Engineer: The target is MraZ, the division/cell wall cluster transcriptional repressor from Rhodobacterales.

Target sequence: MTRRRFIGEEHLKVDAKGRMSIPAPFRRVLDAGDPDRESGSMPSMVIVQEDTRKDCLQCYTVEAMQEIQEMVEEMPLGSDEQKVMEQIYFMGATELTIDDTGRIVLSAKLRDKIGVTPNSELVLAGAGKNFRIWRPEAYQAEQVDTVKEWLDAQPKDFDPRSLLQEMQKQRRQRDAGGEA

Starting minibinder: MSPFQKKLMEAIENHLALAEDRYSKIAEKYAAVGDKGSAEGIDYQKKLARLQKYINRLERMLSRF

Analyst: All structures and binding effects here are computed estimates, which only experiments could confirm.

Engineer: The first step is Y54R in the binder's second helix, where the tyrosine rests against target Q66 and hydrogen-bonds to Q69. What happens?

Analyst: It is predicted to stabilize the complex greatly and becomes the incumbent. Arginine keeps both contacts, while binder K47 loses a hydrogen bond to the backbone of target P35. The contacts don't explain the gain, but positive charge plausibly suits the acidic surface around target E70.

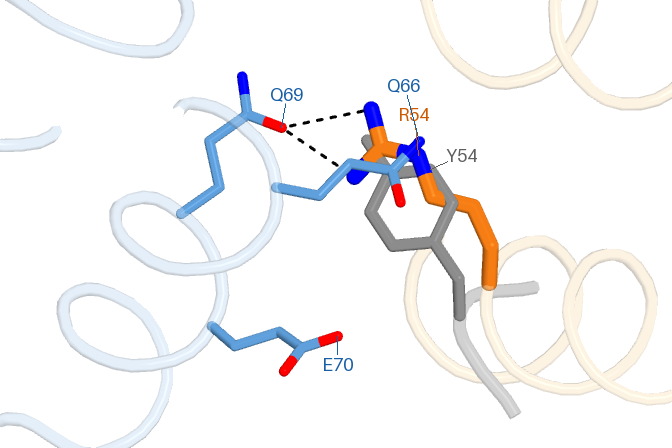
Y54R beside target Q66, Q69 and E70, with the old side chain gray, the new one orange and target residues blue. Dashes in these pictures mark polar contacts in a single prediction; the text counts only contacts that most of the models share.

Engineer: What about R50K, one turn earlier? That arginine lies against target D36 and forms a salt bridge with it.

Analyst: It ranks lower, so R50 stays. Lysine retains those contacts, and binder I26 picks up target E38. Arginine's broad guanidinium group may grip the carboxylate better than a single amine does.

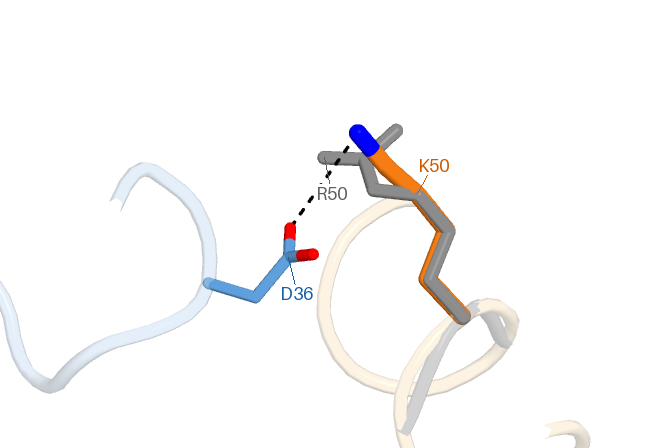
R50K with target D36.

Engineer: In the first helix, L8W/K25H replaces a leucine nestled against target E86, F90 and M91, and a lysine that grazes E38.

Analyst: The pair falls far behind in the prediction and is dropped. No reliable bound arrangement emerges. Tryptophan may crowd the leucine's site, though the two substitutions can't be separated.

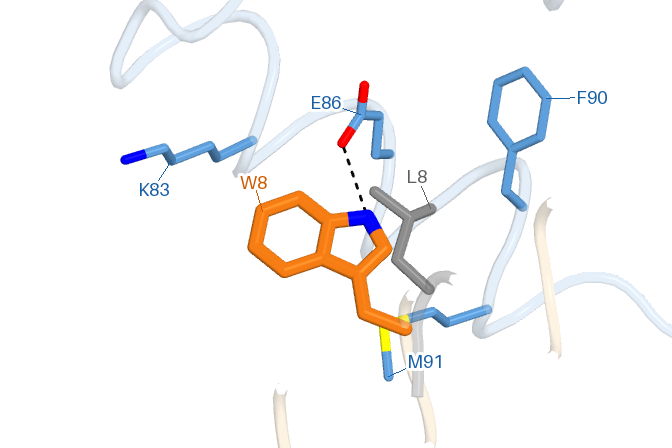
L8W near target K83, E86, F90 and M91.

Engineer: How does K7E/K29R fare? Binder K7 leans on target M91, and K29 lies against target E38 in a salt bridge.

Analyst: This comes out ahead in the prediction, and both are carried forward. Each new residue keeps its predecessor's contacts, leaving the gain unexplained. Arginine might pair better with E38, but neither substitution can take the credit alone.

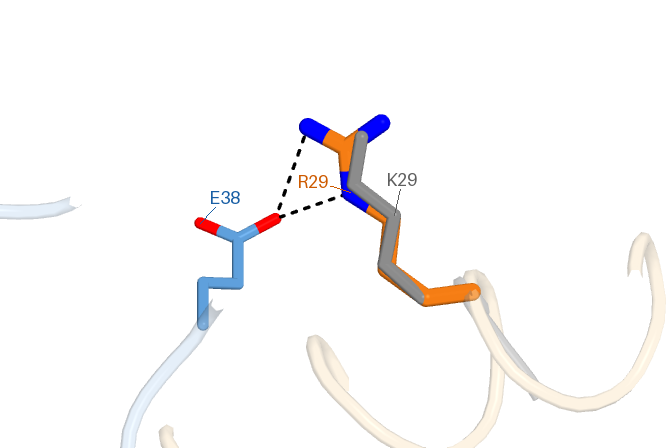
K29R with target E38.

Engineer: Binder A11 sits against target F90 and M91. What does A11E do?

Analyst: It is predicted to destabilize the complex severely, so alanine remains. The binder has no dependable placement on the target. A longer, charged side chain probably fits poorly against those hydrophobic residues.

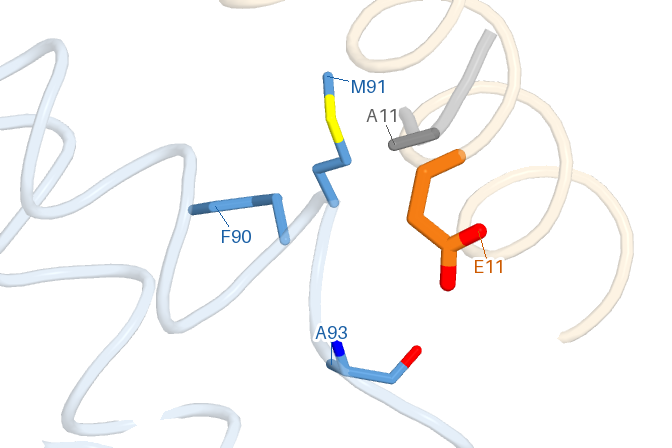
A11E near target F90, M91 and A93.

Engineer: Take R22N. The binder's arginine forms salt bridges with target D34 and E95 and hydrogen-bonds to the D36 backbone.

Analyst: That ranks far below the incumbent and is discarded. How it would dock is uncertain. Asparagine is short and neutral, so it presumably cannot link those acidic residues.

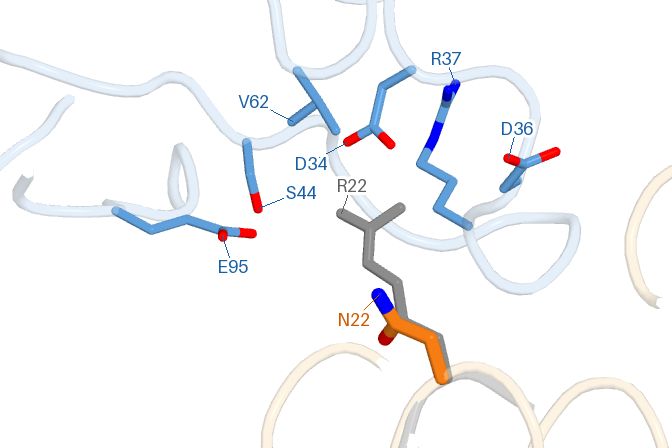
R22N among target D34, D36, R37, S44, V62 and E95.

Engineer: And A11W/Y44N? The alanine contacts target F90 and M91, while Y44, in the binder's second helix, just brushes S39.

Analyst: The design ranks much lower, and neither is kept. Again there is no trustworthy model of the complex. Together with A11E, this suggests little room at position 11, although Y44N could contribute.

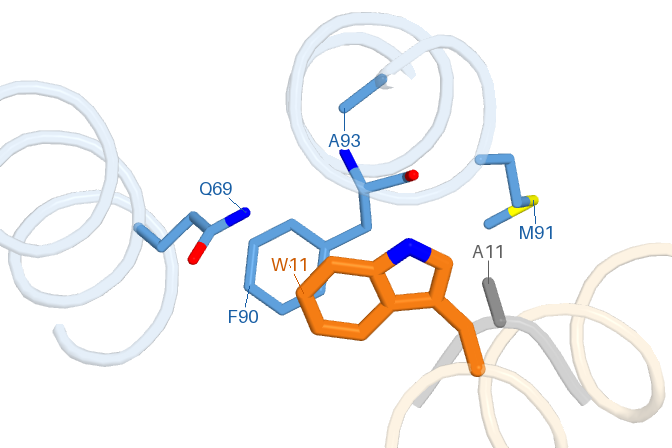
A11W near target Q69, F90, M91 and A93.

Engineer: R54Y restores the binder's original tyrosine, replacing the arginine that touches target Q66 and hydrogen-bonds to Q69.

Analyst: The reversal lands far behind in the prediction, so R54 stays. Tyrosine makes the same contacts. Binder H15 switches its hydrogen bond from target Q69 to the F90 backbone, binder R22 reaches target V62, and binder K47 regains its bond to target P35. These additions don't rescue it, which supports the idea that charge matters at 54.

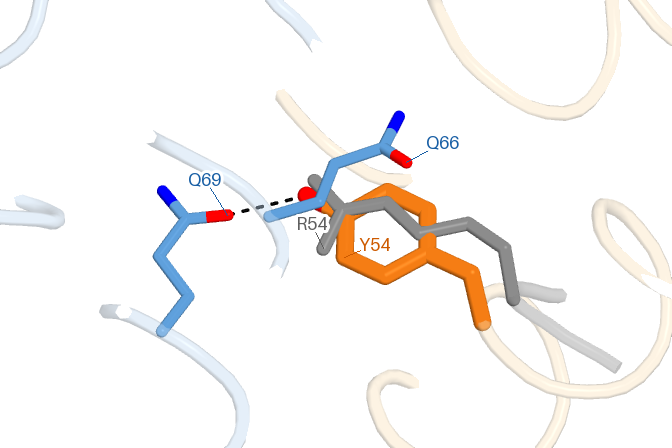
R54Y beside target Q66 and Q69.

Engineer: What about L8F, at the binder leucine touching target E86, F90 and M91?

Analyst: It is predicted to destabilize the complex sharply and is set aside. Phenylalanine meets the same partners, but binder A11 loses target F90, and binder R57 loses a salt bridge to target E74. A rigid ring may nudge the binder out of position, consistent with the step that included L8W.

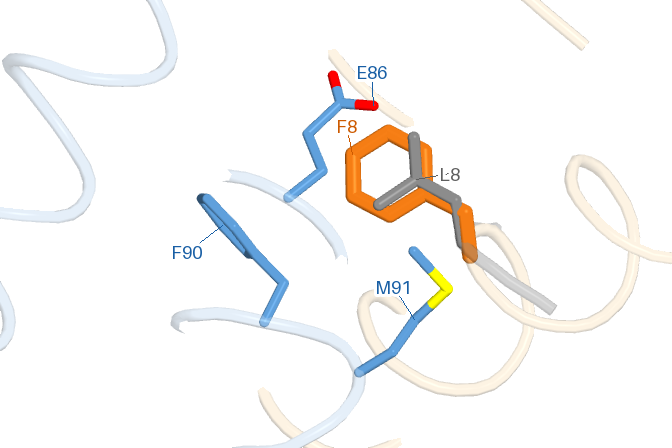
L8F against target E86, F90 and M91.

Engineer: Next is H15W in the binder's first helix. In the incumbent, this histidine hydrogen-bonds to target Q69.

Analyst: It ranks far higher and becomes the incumbent. Tryptophan spreads across target V46, Q69, F90, A93 and E95 and hydrogen-bonds to the F90 backbone, although binder L8 loses touch with F90. The indole likely fills a partly hydrophobic hollow, with its NH anchoring the ring.

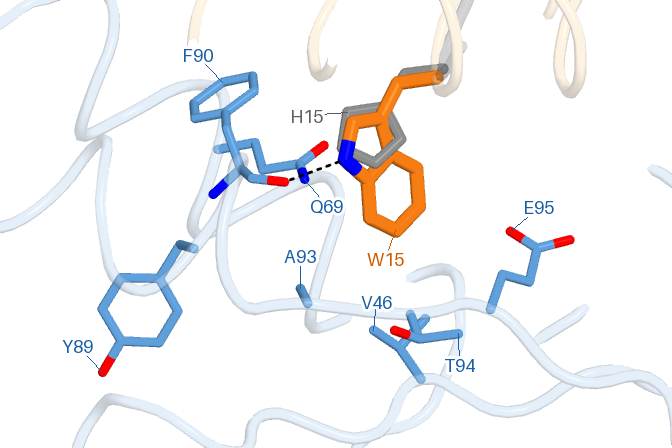
H15W among target V46, Q69, Y89, F90, A93, T94 and E95.

Engineer: Does Y44V matter? The binder's tyrosine only skims target S39.

Analyst: The prediction is essentially unchanged, and Y44 stays. Valine has no persistent target contact. Binder K47 gains a hydrogen bond to target S39, while binder R29 loses its salt bridge to target E38. Position 44 appears peripheral.

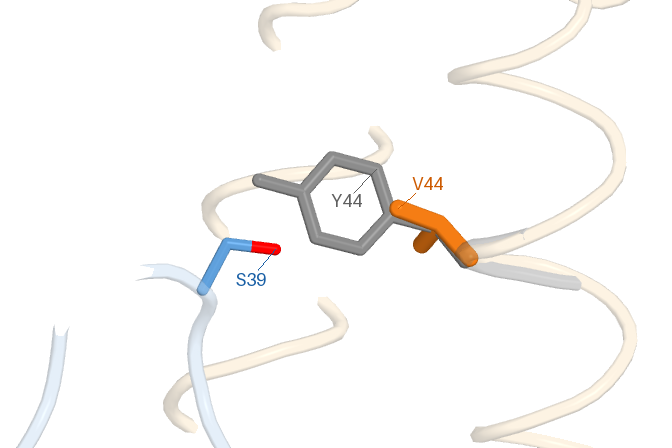
Y44V near target S39.

Engineer: R57E alters a second-helix arginine that lies against target E70 and forms salt bridges with E73 and E74.

Analyst: It comes out behind in the prediction, so arginine is retained. The salt bridges vanish, and the new glutamate sits close to target E70. Repulsion has probably replaced attraction.

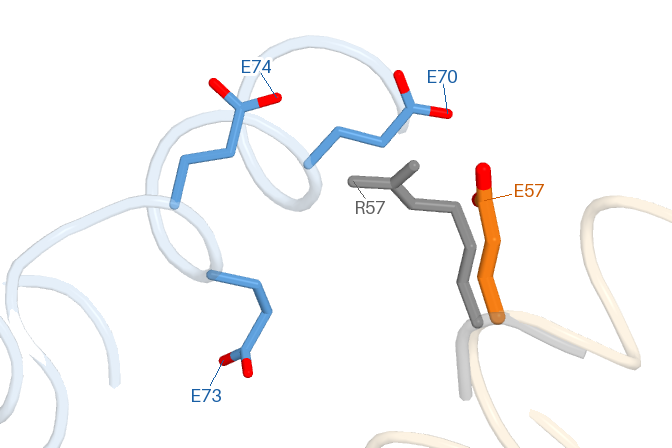
R57E facing target E70, E73 and E74.

Engineer: How about W15Q/R29K? The tryptophan covers target V46, Q69, F90, A93 and E95 and bonds to the F90 backbone. The arginine rests on target E38 in a salt bridge.

Analyst: The pair ranks lower and isn't adopted. Glutamine only grazes target Q69, Y89 and F90, and lysine keeps just the salt bridge. Binder L8 regains target F90, but binder R22 loses target E95. Given the H15W result, losing the indole is a likely cause, though R29K may share the cost.

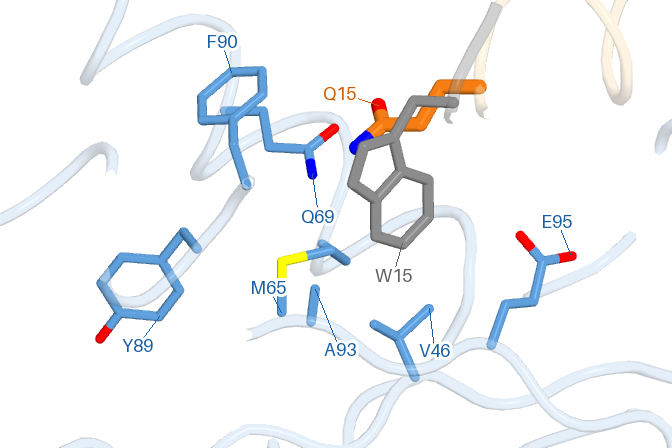
W15Q among target V46, M65, Q69, Y89, F90, A93 and E95.

Engineer: Binder K25 makes only glancing contact with target E38. What does K25R bring?

Analyst: It ranks about level with the incumbent, which keeps K25. Arginine does form a salt bridge with E38, but binder R29 already engages that glutamate, so another partner may add little.

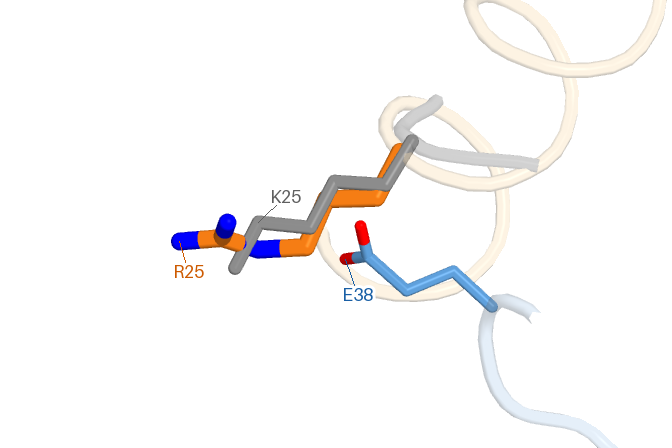
K25R with target E38.

Engineer: R50Y puts a ring where the binder's arginine touches and pairs with target D36.

Analyst: It is predicted to destabilize the complex, so R50 remains. Tyrosine contacts target D36 and Q66 and hydrogen-bonds to Q66, while binder R57 settles against target E73. The D36 salt bridge is gone, however. With lysine also behind, this site seems to prefer arginine's combination of charge and shape.

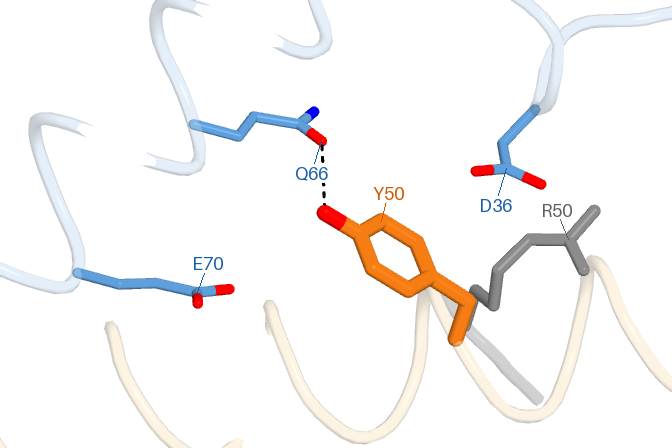
R50Y near target D36, Q66 and E70.

Engineer: What does R22N do with W15 present? Binder R22 still bridges target D34 and E95 and bonds to the D36 backbone.

Analyst: It ranks lower and is not kept, though the setback is smaller than before. Asparagine preserves the backbone bond but loses both salt bridges, and binder I26 shifts from target R37 to E38. W15 may help hold the binder in place without making up for the missing charge.

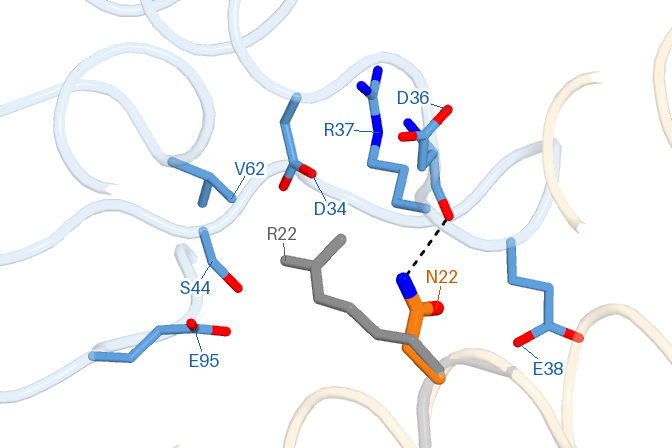
R22N among target D34, D36, R37, E38, S44, V62 and E95.

Engineer: Which design is best overall?

Analyst: The one carrying K7E/H15W/K29R/Y54R. It ranks far above the start, and its interface is modelled with confidence.

Final sequence: MSPFQKELMEAIENWLALAEDRYSKIAERYAAVGDKGSAEGIDYQKKLARLQKRINRLERMLSRF

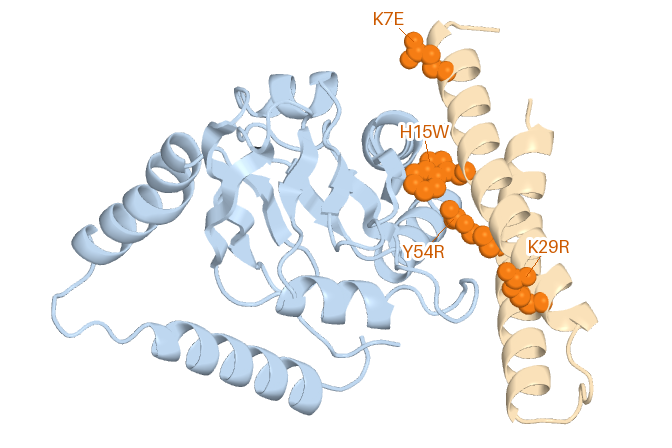
The whole final complex, with the target pale blue, the binder pale orange and side chains differing from the start as orange spheres.

Engineer: So what does this target want from a binder?

Analyst: The predictions favor a snug fit around target F90 and M91, with leucine at binder position 8, a small alanine at 11 and tryptophan at 15, reaching toward target V46 and A93. Binder F4, I12 and M61 also contact this patch, but were never varied.

Around it, they favor arginines facing the acidic surface: 22 for target D34 and E95, 50 for D36, 54 near Q66, Q69 and E70, and 57 for E73 and E74. Binder E7 and R29 are supported only as a pair, and positions 25 and 44 seem tolerant. The predictions argue against rings at 8, bulk or charge at 11, an acidic residue at 57, and giving up those arginines, even for a side chain that makes extra contacts.